Client: What surface of the target does this minibinder cover?

Consultant: The target is a cupin domain protein from Stappiaceae. The 67-residue binder lies along the end of its chain, covering a short helix, a strand and neighbouring loops. All structures and binding changes here are computed, not measured.

Client: The target sequence is: MLANHVPETPGDVVHTIVPSARGFAEHVDHQTVEGGEDPVFGNVEWRTLICANKTPSNGLVFGVASFPCHGRLNPHRHEPAEFYYGLTGSGTVTIDSEDLPIGPGIAVFIPANAVHGVVAGEEGLCMAYGFPTDKFENVAYEFG

The starting binder is: NIDAIKNPVMYIDEEKGTVLVRARYEGKTYAFAFYFTPEEMREILAMSFSERVALFKRKALEEVLRQ

This is the structural model for those sequences.
């Protein structure tokens, strides 16, 4: 017997955030600016385009980071792996003790828990970033 | 429940014996400074990253709830 179990009262219903079965598109120009001048982070700004507490998505956080001339994201670590992809300008990504270039067409892979930071070049830097996690609020950062 | 503390950002300064913590709670951003003895700092640095995250989520939650 496979009798249906129906909640007896409205209060028995458990509501869970369900990611959309449909694709969607987001434009960077429509996003709020986060970050800026900060003695902990540096002077990077970013705009988040895909994040489960903002968009009906799962499994991915994606955004765009902007650095002024010689701007920086100070060395830090977090549990999720991360990638960067250069869009404009130039810079250096340091992962542990290794310096890697970033600029248009260059992808950088940052292993889980690896200490990394960014220094933009003279022209500044614009790059995409991504995490294999549902939302930014699940990510803890450690600087210092 | 420490899961109510979101997006913790920790800055560990071993020389000063401090950990600065920023975190979100109920849509607001909070910032705290925690001071430790050299012995306590050694214990903190000996933890795994996940253990440090849990510790500072707990400390941040305790402070948020104290008002």
């Amino acid at each position: 017997m496979l009798a249906n179990h129906v909640p007896e009262t409205p209060g028995d219903v458990v509501h869970t955030i369900v990611p959309s079965a449909r694709g969607f598109a987001e434009h960077v120009d429509h996003q709020t600016v986060e970050g800026g001048e900060d003695p902990v982070f540096g002077n990077v700004e970013w705009r988040t385009l895909i994040c489960a507490n903002k968009t009906p998505s799962n499994g991915l956080v994606f955004g765009v980071a902007s650095f002024p001339c010689h701007g920086r994201l100070n060395p830090h670590r977090h549990e999720p792996a991360e990638f960067y992809y250069g869009l404009t300008g130039s810079g250096t990504v340091t992962i542990d003790s290794e310096d890697l270039p970033i600029g248009p067409g260059i992808a950088v892979f940052i292993p889980a828990n690896a200490v990394h930071g960014v220094v933009a070049g003279e022209e500044g830097l614009c790059m995409a970033y991504g995490f294999p996690t549902d939302k930014f609020e699940n990510v803890a950062y450690e600087f210092g | 429940n420490i899961d109510a503390i979101k997006n913790p950002v920790m800055y560990i300064d071993e020389e000063k014996g401090t950990v600065l913590v920023r975190a979100r709670y109920e849509g607001k951003t909070y910032a705290f400074a925690f001071y430790f003895t050299p012995e306590e700092m050694r214990e903190i640095l000996a933890m795994s990253f996940s253990e440090r995250v849990a510790l500072f989520k707990r400390k941040a939650l305790e402070e948020v709830l104290r008002q």

Call the best design so far the template. The first round's replacement is F49K, in the binder's second helix, where phenylalanine rests against target R77, H78, E79, A140 and E142. Is it an upgrade?

Consultant: No, it's a large predicted downgrade, with no reliable bound arrangement. Lysine probably cannot reproduce the ring's broad, nonpolar packing.

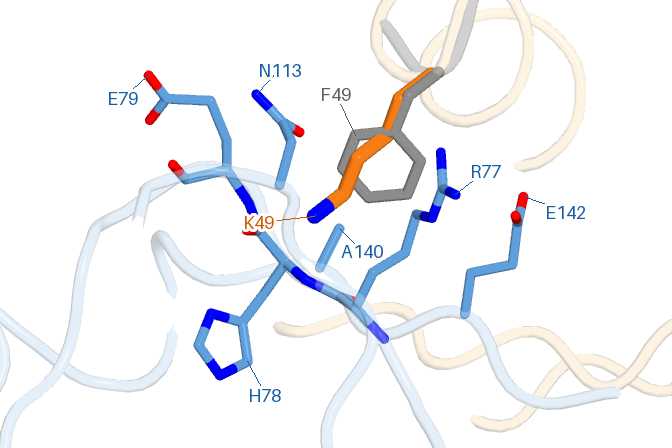
F49K overlaid on the earlier pose, with the old side chain gray, the new one orange, and target R77, H78, E79, N113, A140 and E142 blue. These views use one predicted model apiece and draw its polar contacts as dashes; the text follows the consensus of the predictions, so the two can differ.

Client: T18K changes a threonine in the binder's second strand that has no lasting target contact. Does it bind less or more avidly?

Consultant: Much more avidly, by prediction, so T18K enters the template. The lysine makes no lasting contact either, and binder N7 loses a hydrogen bond to the backbone of target V139. The contacts don't explain the gain.

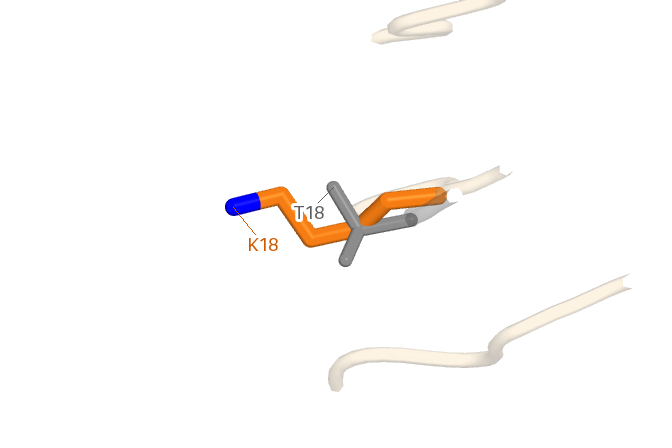
T18K, with no target residue near enough to draw.

Client: Binder L20, on the same strand, also lacks a steady partner on the target. Which binds more tightly, L20E or the template?

Consultant: The L20E variant is predicted to, and it becomes the template. The glutamate only grazes target V40. It might help position nearby binder R22, but so faint a target contact leaves the cause open.

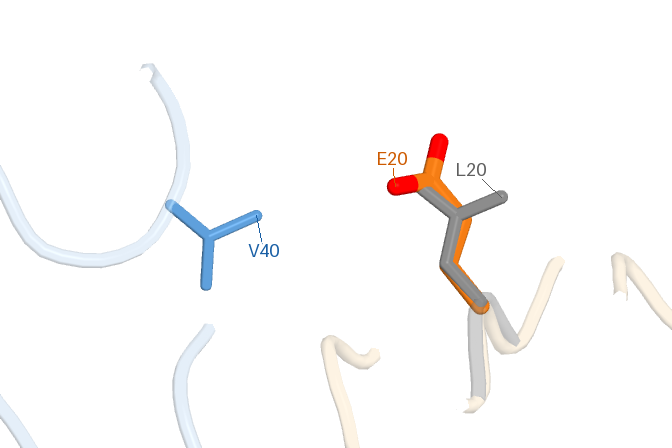
L20E beside target V40, with the old binder overlaid on the new pose.

Client: V9, in the binder's first strand, nestles against target F41, Y141 and F143. Is the V9N version a better binder?

Consultant: No, it's predicted to be far poorer, and it can't be placed on the target with confidence. Those aromatic rings likely favor a hydrophobic neighbour, whereas asparagine's amide would shed water without good hydrogen bonds in return.

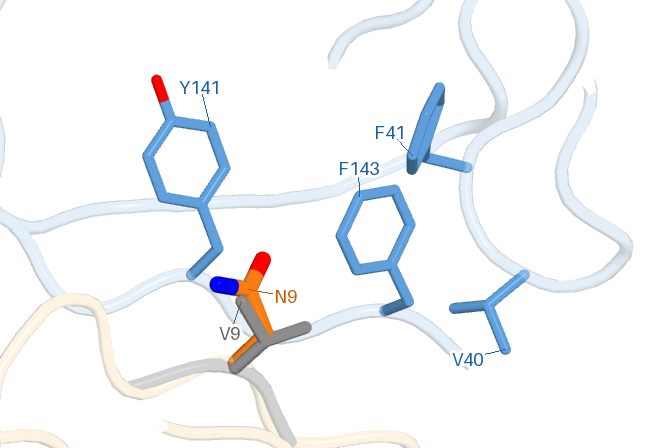
V9N with target V40, F41, Y141 and F143.

Client: A31L enlarges a residue in the binder's third strand that makes no consistent target contact. Is that an upgrade?

Consultant: No, it's a computed downgrade. Leucine gains no steady contact, so the interface offers no explanation. Its bulk may disturb the binder's own packing.

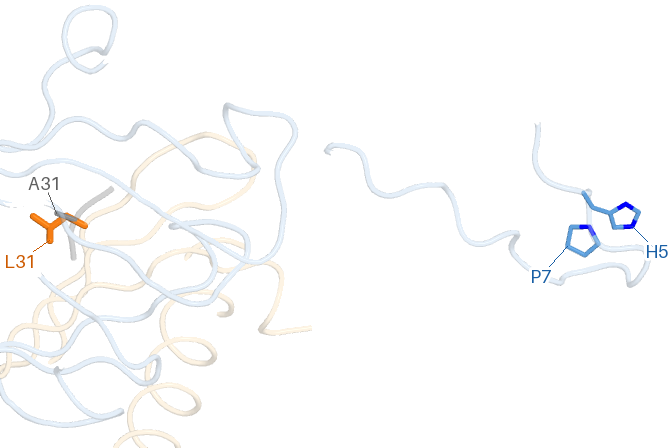
A31L with target H5 and P7.

Client: E40, in the binder's first helix, has no regular contact with the target either. Does E40W bind less or more avidly?

Consultant: Less avidly, in the model. Tryptophan finds no stable partner, and the cause is unclear. A large hydrophobic group may simply be a poor fit on this part of the helix.

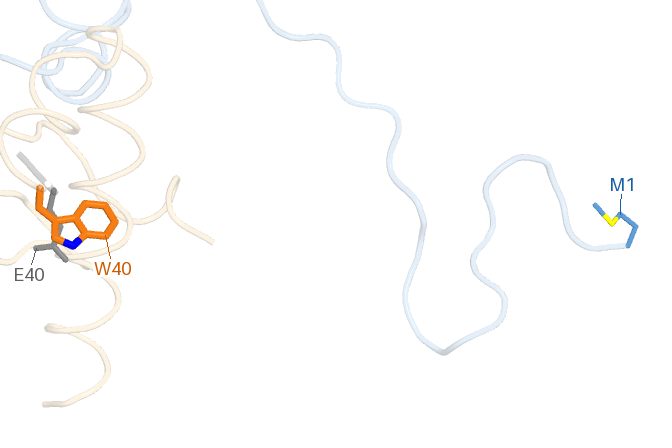
E40W with target M1.

Client: Binder P8, in the loop before the first strand, touches target A140 and shares a backbone hydrogen bond with target Y141. Between P8L and the template, which binds more tightly?

Consultant: The prediction favors P8L, which joins T18K and L20E in the template. Leucine keeps the same contacts. Perhaps it covers the alanine better or lets the backbone settle more easily beside the target strand.

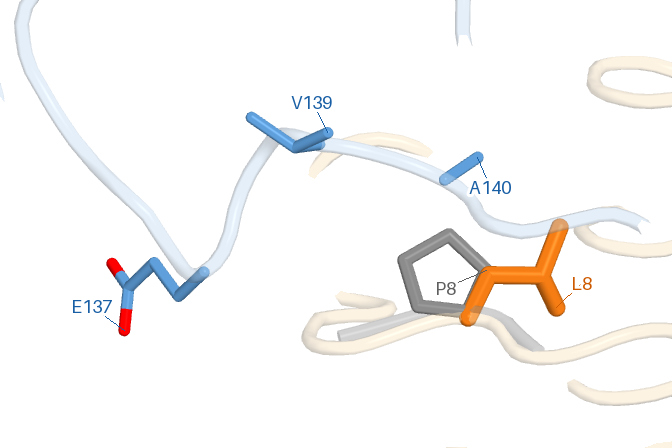
P8L with target E137, V139 and A140.

Client: V53, in the binder's second helix, also leans on target A140. Is V53M a better binder?

Consultant: No, they're predicted to be on par, so valine stays. Methionine meets the same alanine, and its extra length apparently adds nothing.

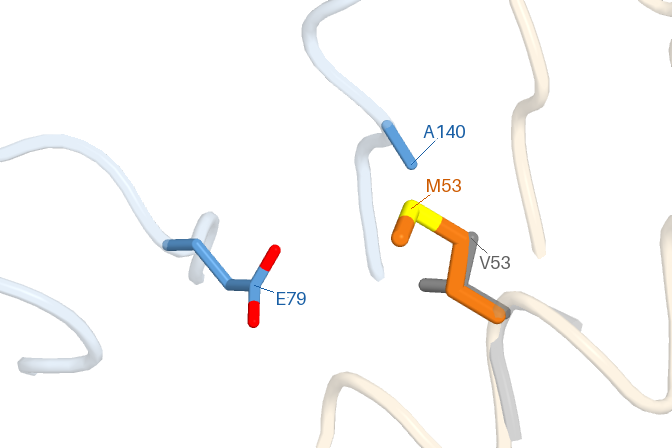
V53M with target E79 and A140.

Client: M10, in the binder's first strand, forms backbone hydrogen bonds with target Y141 and F143 and lies against target E142. Is M10R an upgrade?

Consultant: No, it's a modelled downgrade. Arginine keeps those contacts, adding a salt bridge to target E142 and another hydrogen bond to the backbone of target Y141. However, binder F49 loses contact with target A140. That loss, or the cost of partly burying a charge, may outweigh the new bonds.

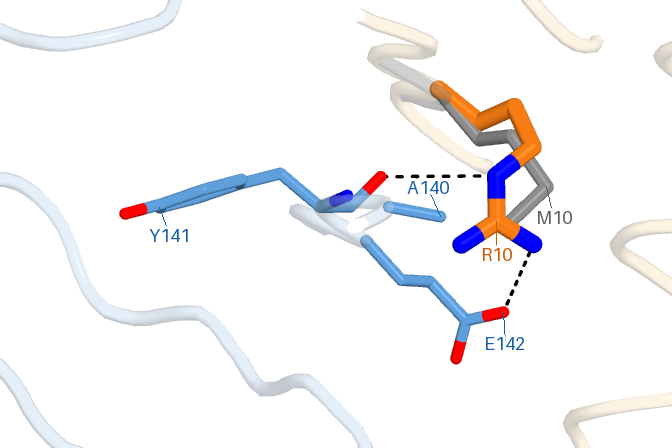
M10R with target A140, Y141 and E142.

Client: K16A trims a binder loop residue with no persistent target contact. Does it bind less or more avidly?

Consultant: About equally avidly, as computed, and the template keeps lysine. Alanine doesn't engage the target either, which suggests this side chain matters little to the interface.

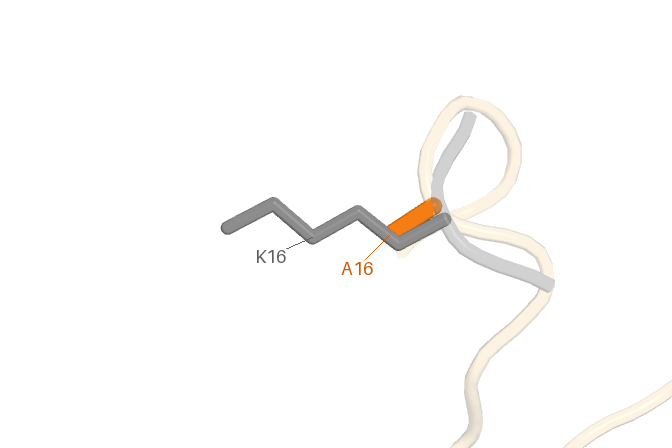
K16A, with no target residue within drawing range.

Client: F49R puts arginine where the binder's ring meets target R77, H78, E79, A140 and E142. Which binds more tightly, variant or template?

Consultant: The template, by a wide predicted margin. The variant has no dependable docked position. Arginine's tip is flat and could pair with the glutamates, yet it seems no better than lysine at standing in for a nonpolar ring.

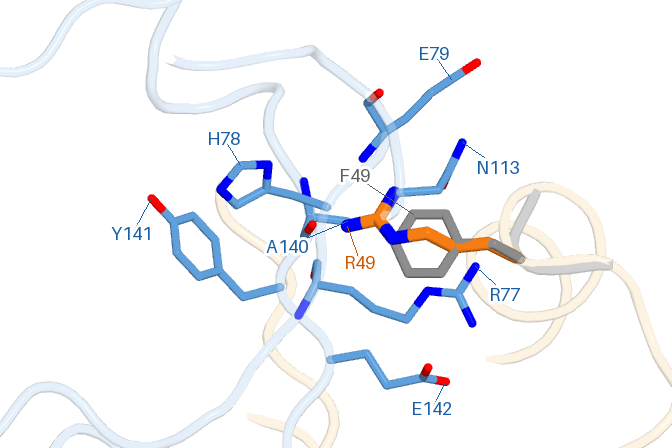
F49R overlaid on the earlier pose, with target R77, H78, E79, N113, A140, Y141 and E142.

Client: F49E brings the opposite charge to that same patch. Is this version a better binder than the template?

Consultant: No, it's expected to be much poorer, again without a trustworthy placement. Since both charges fail, the site probably needs hydrophobic packing against target A140 and the nonpolar parts of its charged neighbours.

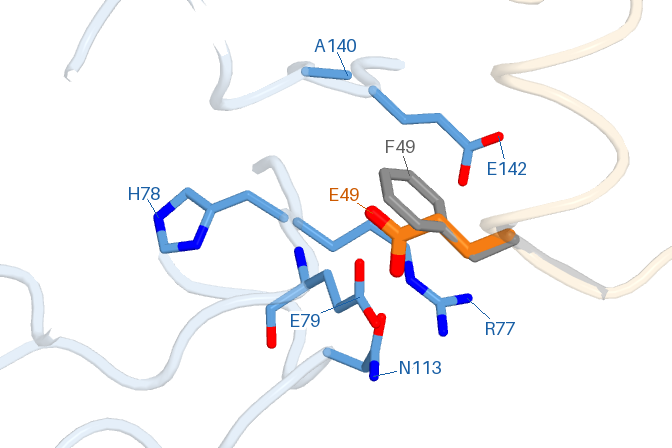
F49E overlaid on the earlier pose, with target R77, H78, E79, N113, A140 and E142.

Client: E43R reverses a charge in the binder's first helix, where glutamate has no steady hold on the target. Is it an upgrade?

Consultant: No, it's a sideways move in the prediction and isn't carried forward. Arginine likewise makes no lasting contact, probably sitting too far away for its charge to matter.

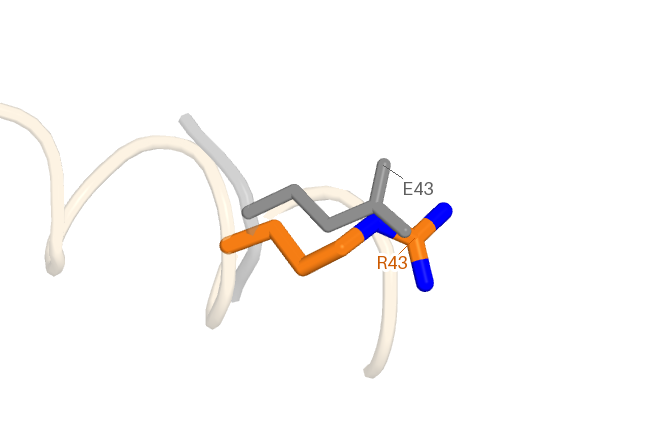
E43R, with no target residue close enough to show.

Client: R22, in the binder's second strand, forms a salt bridge with target D38 and rests on target V40. Does R22Y bind less or more avidly?

Consultant: Far less avidly, the model predicts. Tyrosine still touches target V40, but the salt bridge is gone. Packing alone apparently cannot make up for the charge pair.

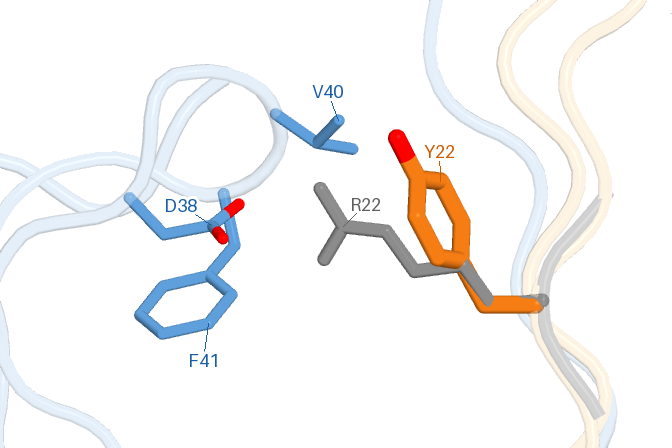
R22Y with target D38, V40 and F41.

Client: This round repeats F49K on the current template, where the ring still contacts target R77, H78, E79, A140 and E142. Which binds more tightly?

Consultant: The template does, and the computed gap is large. Once more the lysine variant has no convincing bound arrangement. The replacements adopted since the first round don't appear to compensate for losing the ring.

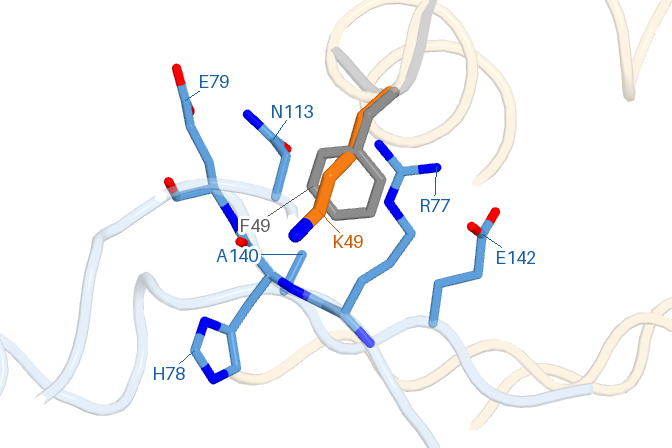
F49K overlaid on the earlier pose, with target R77, H78, E79, N113, A140 and E142.

Client: In this template, binder V9 sits against target F41 and F143. Is the V9W version a better binder?

Consultant: No, it's predicted to be poorer. Tryptophan keeps target F41 and reaches target W46 and Y141, but gives up F143. It does less harm than asparagine did, so the site seems to prefer a side chain that is both hydrophobic and compact.

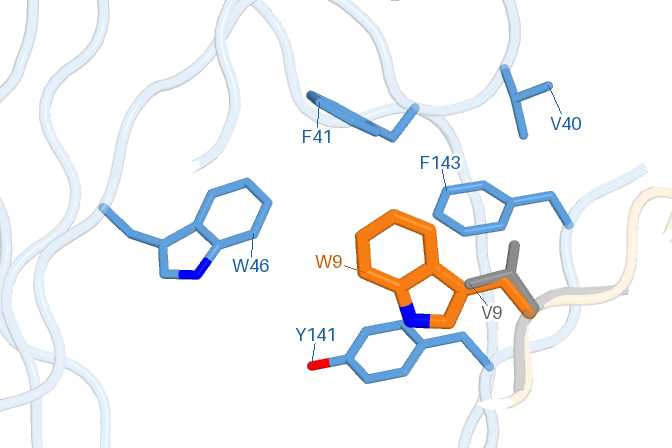
V9W with target V40, F41, W46, Y141 and F143.

Client: R22Q puts a neutral amide in place of the binder arginine that engages target D38 and V40. Is it an upgrade?

Consultant: No, it's a steep predicted downgrade. Glutamine holds neither contact, presumably because it lacks both the charge and the reach.

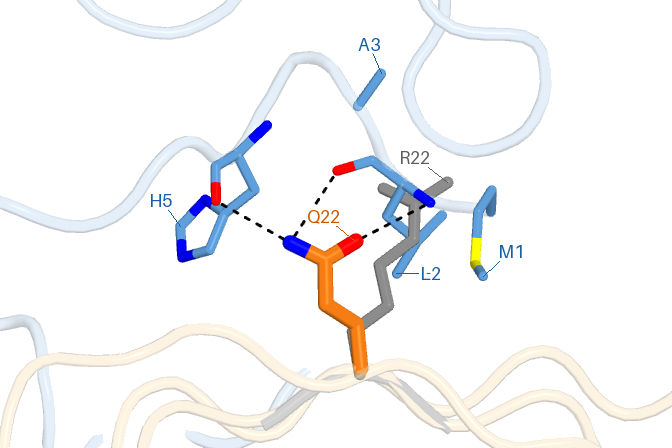
R22Q with target M1, L2, A3 and H5, the old binder overlaid on the new pose.

Client: And R22S, with a much smaller residue facing target D38 and V40: less or more avidly than the template?

Consultant: Less avidly, by prediction. Serine has no stable target contact. Every replacement here loses the salt bridge, which is the likely shared cause, though the contacts don't show why serine costs less than tyrosine or glutamine.

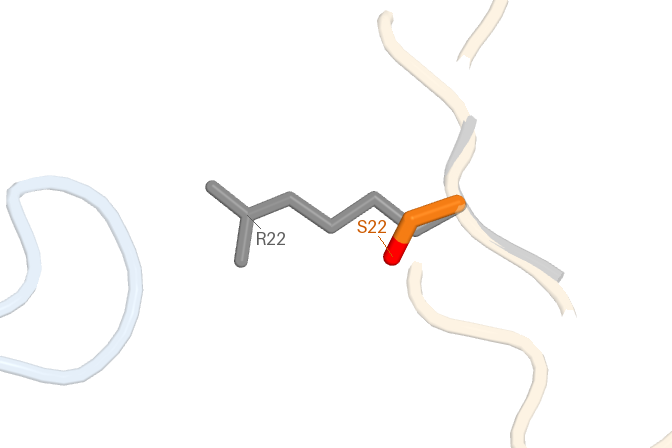
R22S, with the old binder overlaid on the new pose and no target residue near enough to draw.

Client: K6, in the binder's opening loop, touches target E137 and hydrogen-bonds to target N138. Compare K6R with the template: which binds more tightly?

Consultant: Neither; they look equivalent in the model, so lysine stays. Arginine remains against target E137 and forms a salt bridge with it, but drops the bond to target N138. The exchange plausibly cancels out.

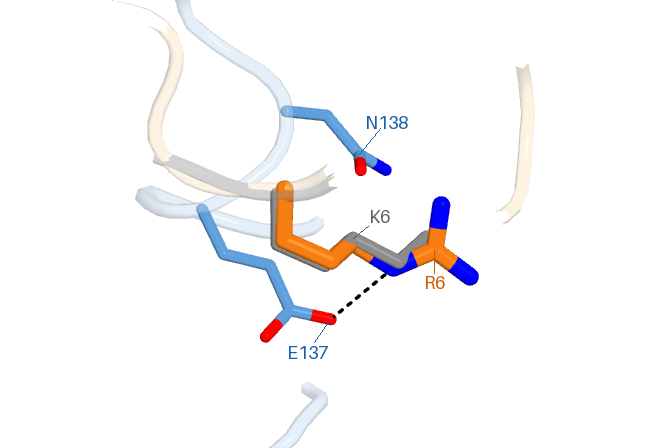
K6R with target E137 and N138.

Client: Which design ranks best overall?

Consultant: The one carrying T18K, L20E and P8L. It is predicted to bind far better than the starting binder, and its interface is modelled with confidence.

Its sequence is: NIDAIKNLVMYIDEEKGKVEVRARYEGKTYAFAFYFTPEEMREILAMSFSERVALFKRKALEEVLRQ

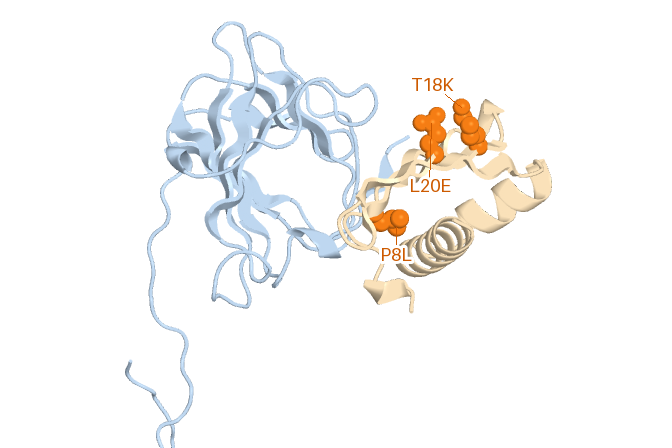
The whole final complex, with the target pale blue, the binder pale orange and the side chains changed by T18K, L20E and P8L as orange spheres.

Client: So what does this target want from a binder?

Consultant: The predictions favor a binder that pairs its backbone with the end of the target chain: binder N7, L8, M10 and I12 hydrogen-bond along target E137, Y141 and F143, while binder Y11 lies against target V40, F143 and G144.

Among the side chains tested, three appear to carry the interface. Binder position 49 favors phenylalanine's nonpolar ring against target R77, H78, E79, A140 and E142. Position 9 favors a compact hydrophobic residue, valine, beside target F41 and F143. Position 22 favors arginine, long and positive enough to lie over target V40 and pair with target D38. The predictions also prefer leucine at binder position 8, lysine at 18 and glutamate at 20, although the last two have little or no target contact.

They argue against a charge at binder position 49, a polar or oversized residue at 9, removing the charge at 22, arginine at 10, and bulky hydrophobic replacements at 31 and 40. An added salt bridge is no sure predicted gain when an existing contact is lost in exchange.